# Editing a minibinder against a DUF4865 protein

The starting design is an 83-residue helical minibinder that lays its third helix against a DUF4865 domain-containing protein from Actinomycetes, possibly a single domain of it.

Target sequence: MIAAQYEIGLPADYDMGVIRRRVAERGSALDGRAGLGLKAYLVRDIADGEPVNAYAPFYLWNDPAAMAAFHWEGQGFGGIVRDFGRPVVRTWVGGRFRPGDGIGDAPSHAVRTSVPFGPDLDPQREADRVDDLARAAAAEPGTHSVAWAVDTVRWEAVVLRLLGRAPEGEDGTTYRVHHLSAPGIGDLPR

Starting binder: GLEEQRQEAKEKADQLEELAKLLREQYERTGTEESKRNYEVAQFNYEYYKAIAEDPNFPGGDADFFIFADIIIFMLKRKLAEN

In silico complex, binder last:
């Protein structure tokens, strides 16, 4: 499993309704994409109380070749790159996918957090600790799923919670989920 | 359907063509690296969406295909207005 996310920051006066409509019209286009575990169409909108406008889709790839096809083999990513430079694509490797009781429902919100690995601690113990946090979060009411993966440059885990409810002051970056494409969700590592 | 997507790609290409013309004129007046890049971005995206509009075998785009077009046109219009 490889997690990936890029963020496109947008001016405060950008009509975020345009993004919502595009996702409503075309978000299902990836619902059959081979090698994709899931794509969460994440948005931050000032009208929702977020500090900024941003479009920041989050991916769990079952197949690294499918991720490569999307990002640099001409199968989706290339259109934004040239005007503002290539956005940073964060990638995280490995980890687990923990379904919650809401796995059969459409998530409405997401919370992304980062969990540092202690610099003097055994990476296996730190990964086990992150997985324990993910299992506990997945057991909370209103949870669709929790995924975690590791940034091996920074030695920190991303934890992405998909929720069927509004977050209640959780630390981290909060989003609305405009759509979830999950053709390979059953193949994500447990 | 697909014909609607090609028609919308044509509408994006038409907007990008006009932007490329205006941004070229701005580059010719100012000569800066930024104005050159703005023109080149408009010209490249014009050619890209034009090719899609003219492709009867276009398999359809995902949401990002149109989201990126919308963002690029918005930002190029802003760059044009900034002089």

On binder helix 3, Asp64 forms a salt bridge with target Lys39 and hydrogen bonds with target Tyr6, Tyr55 and Tyr59. Binder Ile67, Phe68, Ile71, Phe74 and Met75 cover a largely hydrophobic surface, while helices 1 and 2 add flanking contacts. All structures here are predicted, and every binding outcome is computed from them rather than measured.

## D62S/D70K

Q: Binder loop residue Asp62 rests on target Leu30, while Asp70 in helix 3 touches target Val18 and pairs with Arg22. What follows from replacing both acids?

A: Computed binding drops sharply, and no reliable pose emerges. Lys70 probably repels target Arg22, though Ser62 may contribute. The starting design remains the incumbent, the best so far.

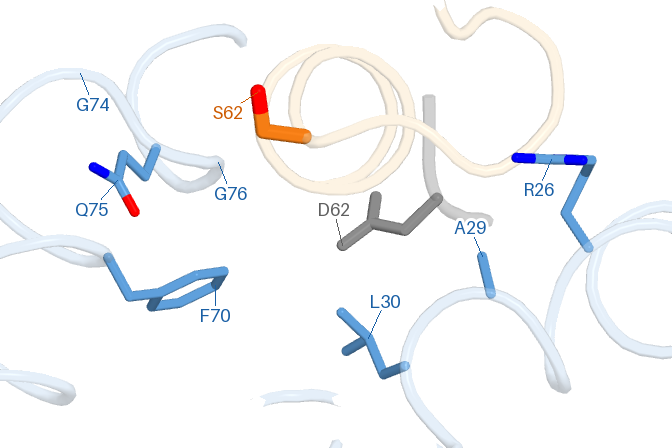
D62S overlaid on the earlier pose near target Leu30 and Phe70, with the old side chain gray, the new orange and target residues blue. Each close-up shows one of several predicted models, with close polar atoms joined by dashes; some don't hold up in repeat predictions, and the text doesn't count them.

## R37K/F68H

Q: Binder Arg37 in helix 2 grazes target Asp83, and Phe68 nestles against target Tyr6, Ile8, Phe77 and Ile80. How do lysine and histidine compare?

A: The mutant is predicted to be neutral and is not kept. Lys37 has no lasting contact, and His68 retains only target Ile80. Binder Ile71 reaches target Phe84, perhaps compensating.

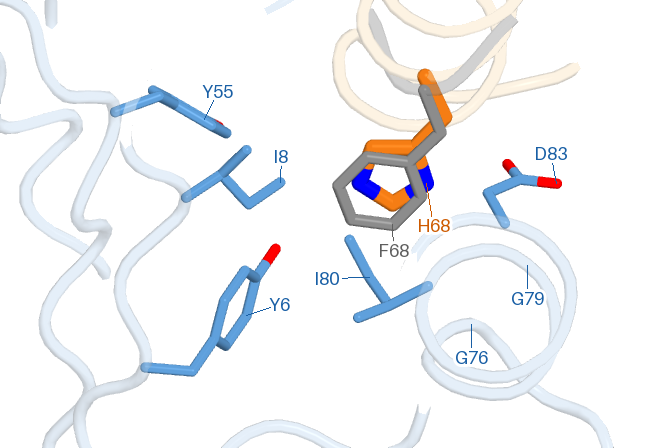
F68H among target Tyr6, Ile8 and Ile80.

## Q5W/D70S/I71V

Q: Binder Gln5 in helix 1 lies against target Arg26, Asp70 pairs with target Arg22, and Ile71 covers target Leu10 and Tyr14. What does editing all three do?

A: It is predicted to be strongly deleterious, leaving the pose uncertain. A lost salt bridge and reduced hydrophobic bulk are plausible causes.

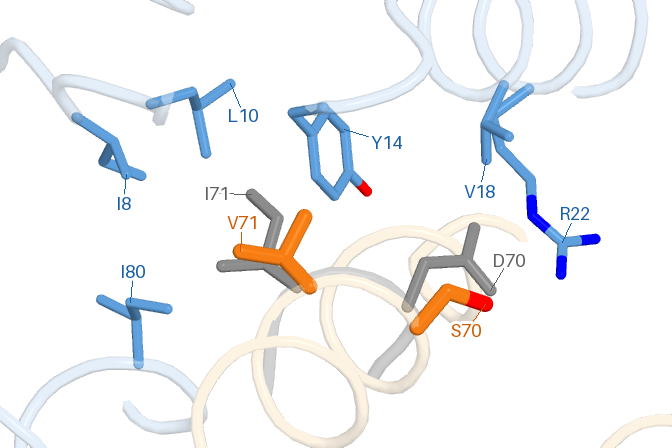
I71V/D70S overlaid on the earlier pose near target Leu10, Tyr14 and Arg22.

## G61P

Q: Gly61, in the binder loop before helix 3, brushes target Ala29. What does proline do here?

A: Computed binding goes up, making this mutant the incumbent. The Pro61 backbone hydrogen-bonds to target Arg26. Proline restricts backbone motion and may hold the loop in a suitable shape.

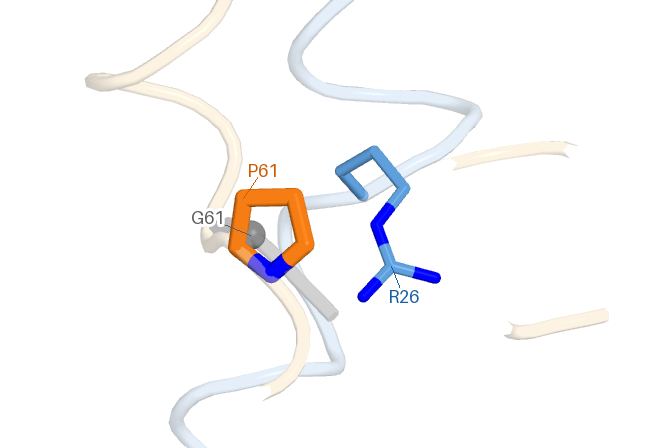
G61P beside target Arg26.

## E8D/D62K/F68L

Q: Binder Glu8 in helix 1 pairs with target Arg22, Asp62 touches target Leu30, and Phe68 sits by target Tyr6 and Phe77. How do two smaller residues and a charge reversal fare?

A: They are predicted to destabilize the complex greatly. The binder shifts, and its Asp64 loses target Tyr59. Asp8 pairs with target Arg22 and Arg26 but nears Glu25, Lys62 finds no steady partner, and Leu68 meets target Ile80 and Phe84. Lysine may be unwelcome near target Lys39.

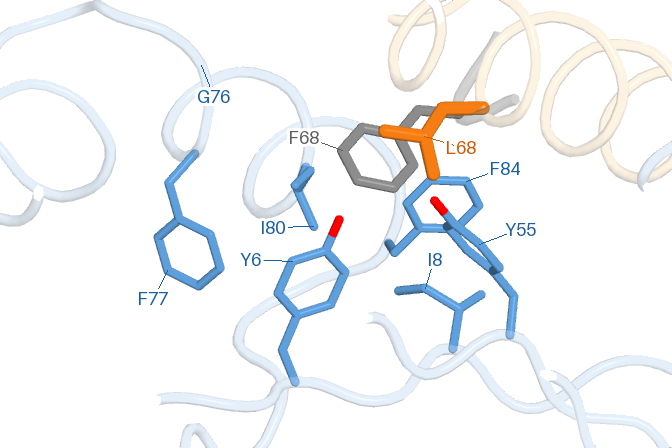
F68L with target Tyr6, Phe77, Ile80 and Phe84.

## N45Q

Q: Binder Asn45 in helix 2 skims target Gly79 and Asp83. Does a longer amide matter?

A: Computed binding is essentially unchanged, so Asn45 stays. Gln45 only brushes target Gly79, Ile80 and Val81, apparently too lightly to matter.

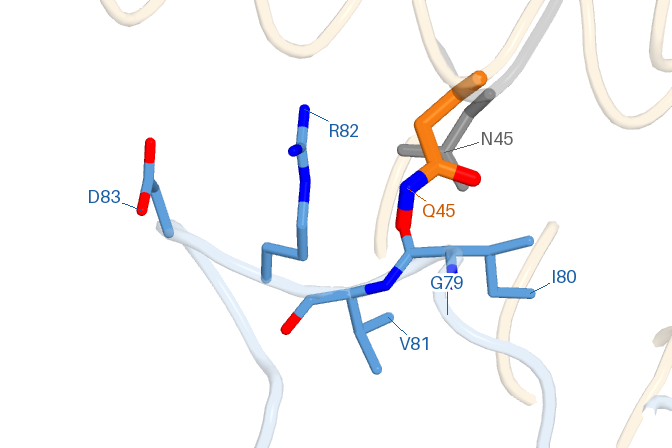
N45Q beside the target loop from Gly79 to Asp83.

## D62E/D64S/I67L

Q: Binder Asp62 touches target Leu30, Asp64 engages target Lys39 and the tyrosines, and Ile67 meets target Ile19, Arg22 and Tyr55. What happens when these change together?

A: The mutant is predicted to be highly deleterious and cannot be placed reliably. Ser64 is the likeliest cause, since a short, uncharged side chain could hardly sustain the aspartate's polar network.

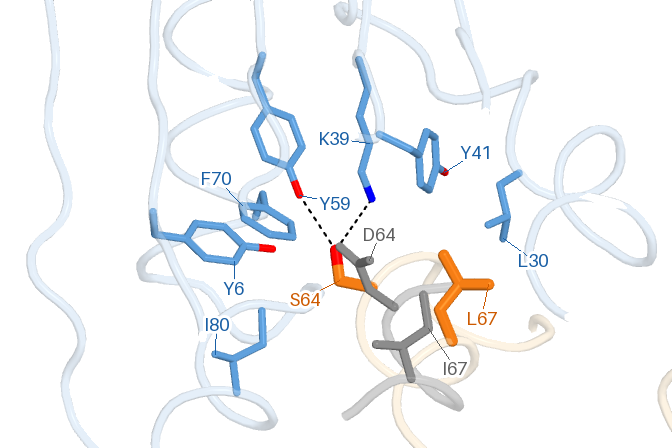
D64S/I67L with target Tyr6, Lys39 and Tyr59.

## F44H/D62E

Q: Binder Phe44 in helix 2 leans on target Arg82, and Asp62 on target Leu30. What do histidine and glutamate bring?

A: The pair is predicted to stabilize the complex and joins the incumbent. His44 hydrogen-bonds to the target's Gly78 backbone and touches Ile80. Glu62 keeps target Leu30, adding Phe70 and a salt bridge to Lys39, probably through its longer reach. Either edit could drive the gain.

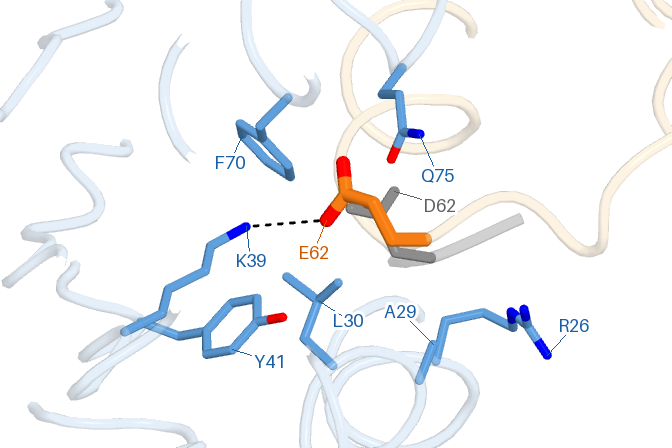
D62E near target Leu30, Lys39 and Phe70.

## V41I/H44R

Q: In binder helix 2, Val41 and His44 both touch target Ile80, and His44 bonds to target Gly78. How do longer side chains compare?

A: The predicted effect is neutral, and the incumbent stands. Ile41 reaches target Asp83 and Phe84, while Arg44 merely grazes target Arg82. Either the histidine's bond is dispensable or the new packing offsets its loss.

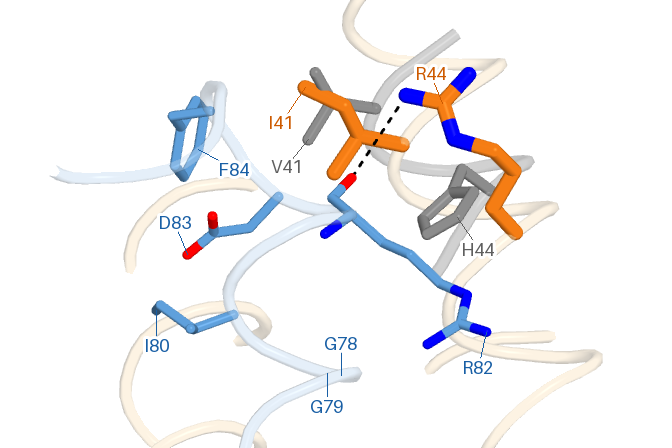
V41I/H44R with target Gly78, Arg82, Asp83 and Phe84.

## K12L/V41I/F66W

Q: Binder Lys12 in helix 1 lies near target Arg22, Phe66 in helix 3 rests on that arginine, and Val41 touches target Ile80. What is the effect of this trio?

A: It is predicted to be beneficial, and all three edits are carried forward. Trp66 spans target Arg22 and Arg26, Ile41 meets target Phe84, and Leu12 hardly contacts Arg22. Relief of charge repulsion and a broader ring against the arginines may both help.

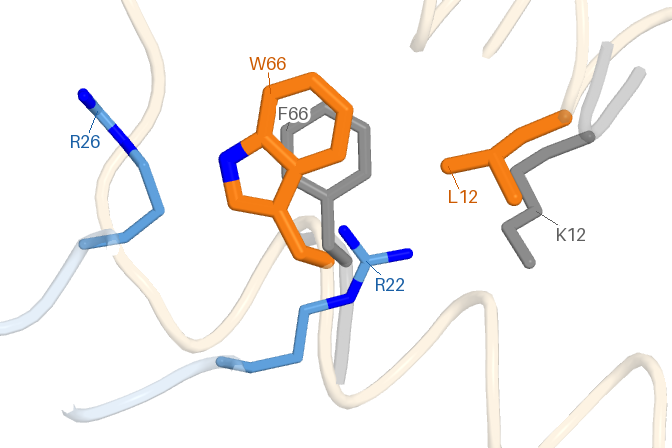
F66W/K12L beside target Arg22 and Arg26.

## P61E/K79M

Q: The binder's Pro61 backbone bonds to target Arg26, and Lys79 in helix 3 lies on target Phe84. How do glutamate and methionine fare?

A: Computed binding goes down. Met79 keeps the Phe84 contact, but Glu61 only skims target Arg26 and Gln75. The lost backbone bond suggests the loop edit is responsible.

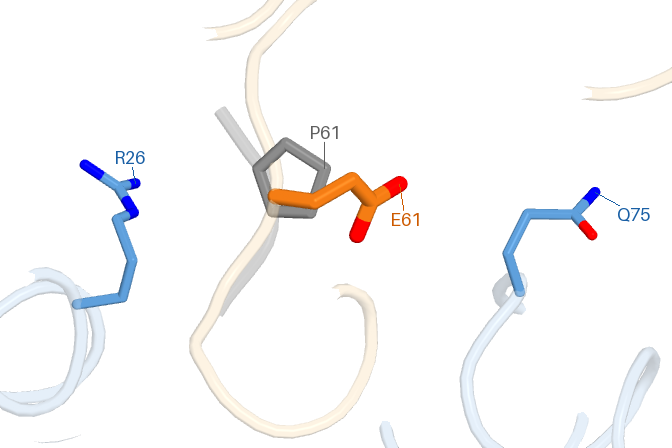
P61E near target Arg26 and Gln75.

## L12R/R78E

Q: Binder Leu12 brushes target Arg22, and Arg78 in helix 3 pairs with target Asp13. What does changing their charges do?

A: This is predicted to destabilize the complex. Arg12 puts positive charge beside target Arg22, and Glu78 loses the salt bridge. Both look electrostatically unfavorable.

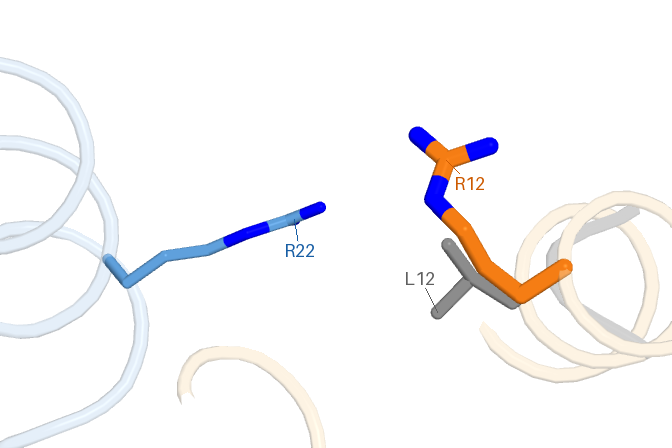
L12R next to target Arg22.

## Q5D/L12R

Q: Binder Gln5 now hydrogen-bonds to target Arg26, while Leu12 sits at the edge of target Arg22. What if an acid at position 5 accompanies arginine at 12?

A: The mutant is predicted to be deleterious, although Asp5 forms a salt bridge with target Arg26. Arg12 again approaches target Arg22, which supports repulsion as a cause without isolating it.

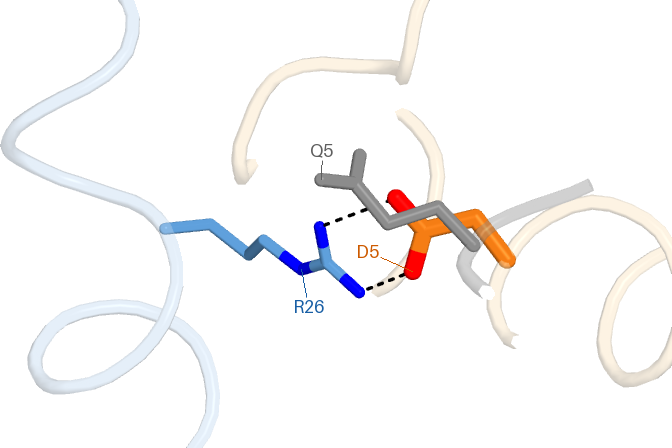
Q5D next to target Arg26.

## E62Q/W66F/I71K

Q: Binder Glu62 pairs with target Lys39, Trp66 covers target Arg22 and Arg26, and Ile71 meets target Leu10 and Tyr14. How does the complex respond to these replacements?

A: Computed binding falls steeply, with no dependable pose. Earlier designs docked with Phe66, so suspicion falls on a charged Lys71 in a hydrophobic patch and on the lost acid at 62.

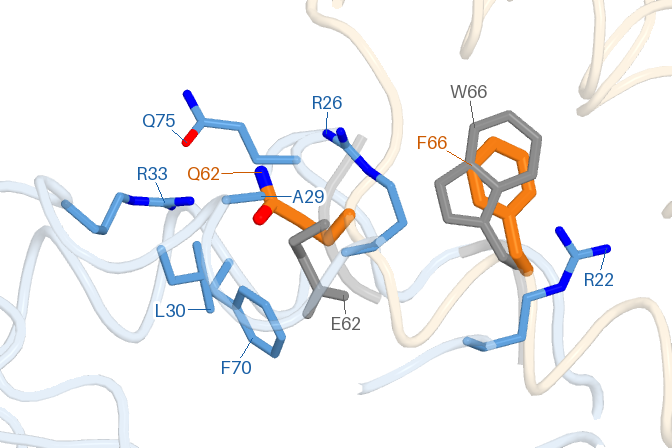
E62Q/W66F overlaid on the earlier pose near target Arg22, Arg26 and Leu30.

## I41L/F68Y/F74M

Q: Binder Ile41 touches target Phe84, Phe68 contacts target Tyr6, Ile8, Tyr55 and Phe77, and Phe74 covers target Pro11 and Tyr14. What do these fairly conservative edits do?

A: Together they are predicted to be deleterious. The pose moves, and Leu41 loses target Phe84. Tyr68 hydrogen-bonds to target Tyr6 but leaves Ile8 and Phe77, while Met74 keeps its partners. Altered shapes may disturb the packing.

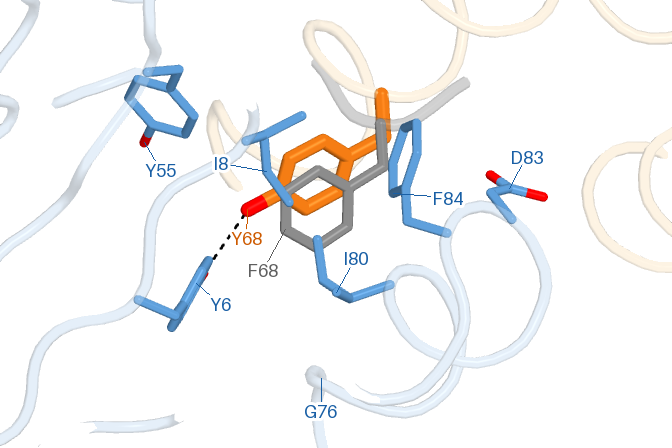
F68Y among target Tyr6, Tyr55, Ile80 and Phe84.

## Y48M/F74L

Q: Binder Tyr48 in helix 2 lies over target Gly78 and Gly79, and Phe74 over target Pro11 and Tyr14. What happens without these rings?

A: A large loss of binding is predicted. The binder shifts, Met48 has no stable contact, and Leu74 keeps only target Tyr14. Flat rings may suit these glycine and proline surfaces better.

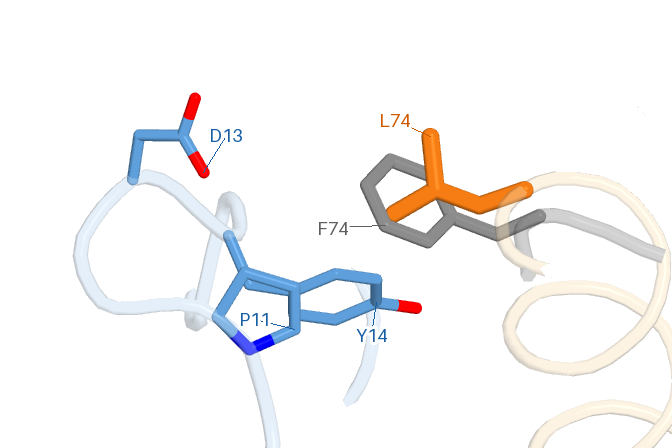
F74L near target Pro11, Asp13 and Tyr14.

## What this target wants

The best design carries K12L/V41I/F44H/G61P/D62E/F66W. Its computed binding is far better than the starting design's, and its interface is confidently predicted.

Final binder: GLEEQRQEAKELADQLEELAKLLREQYERTGTEESKRNYEIAQHNYEYYKAIAEDPNFPGPEADFWIFADIIIFMLKRKLAEN

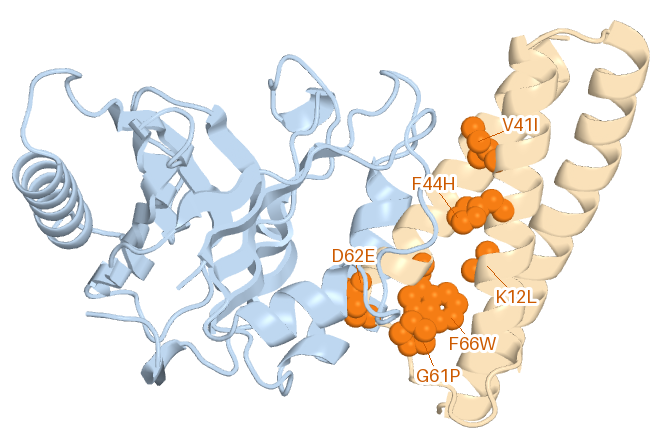
The final complex, with the target pale blue, the binder pale orange and side chains that differ from the start as orange spheres.

The predictions favor a hydrophobic face on binder helix 3, built from Ile67, Phe68, Ile71, Phe74 and Met75. Around it they favor complementary charges: Glu62 and Asp64 toward target Lys39, Glu8 and Asp70 toward target Arg22, and Arg78 toward target Asp13. Near the target's Arg22 and Arg26, the preferred binder has proline at 61, tryptophan at 66 and uncharged leucine at 12. Binder Ile41 and Tyr48 cover the target loop from Gly78 to Phe84, while binder positions 44 and 45 appear more tolerant.

Most edits came in groups, so individual roles remain inferences. With that caution, the predictions argue against positive charge at binder positions 12, 62, 70 and 71, removing the acids at 64 and 70, and giving up the rings at 48 and 74 together.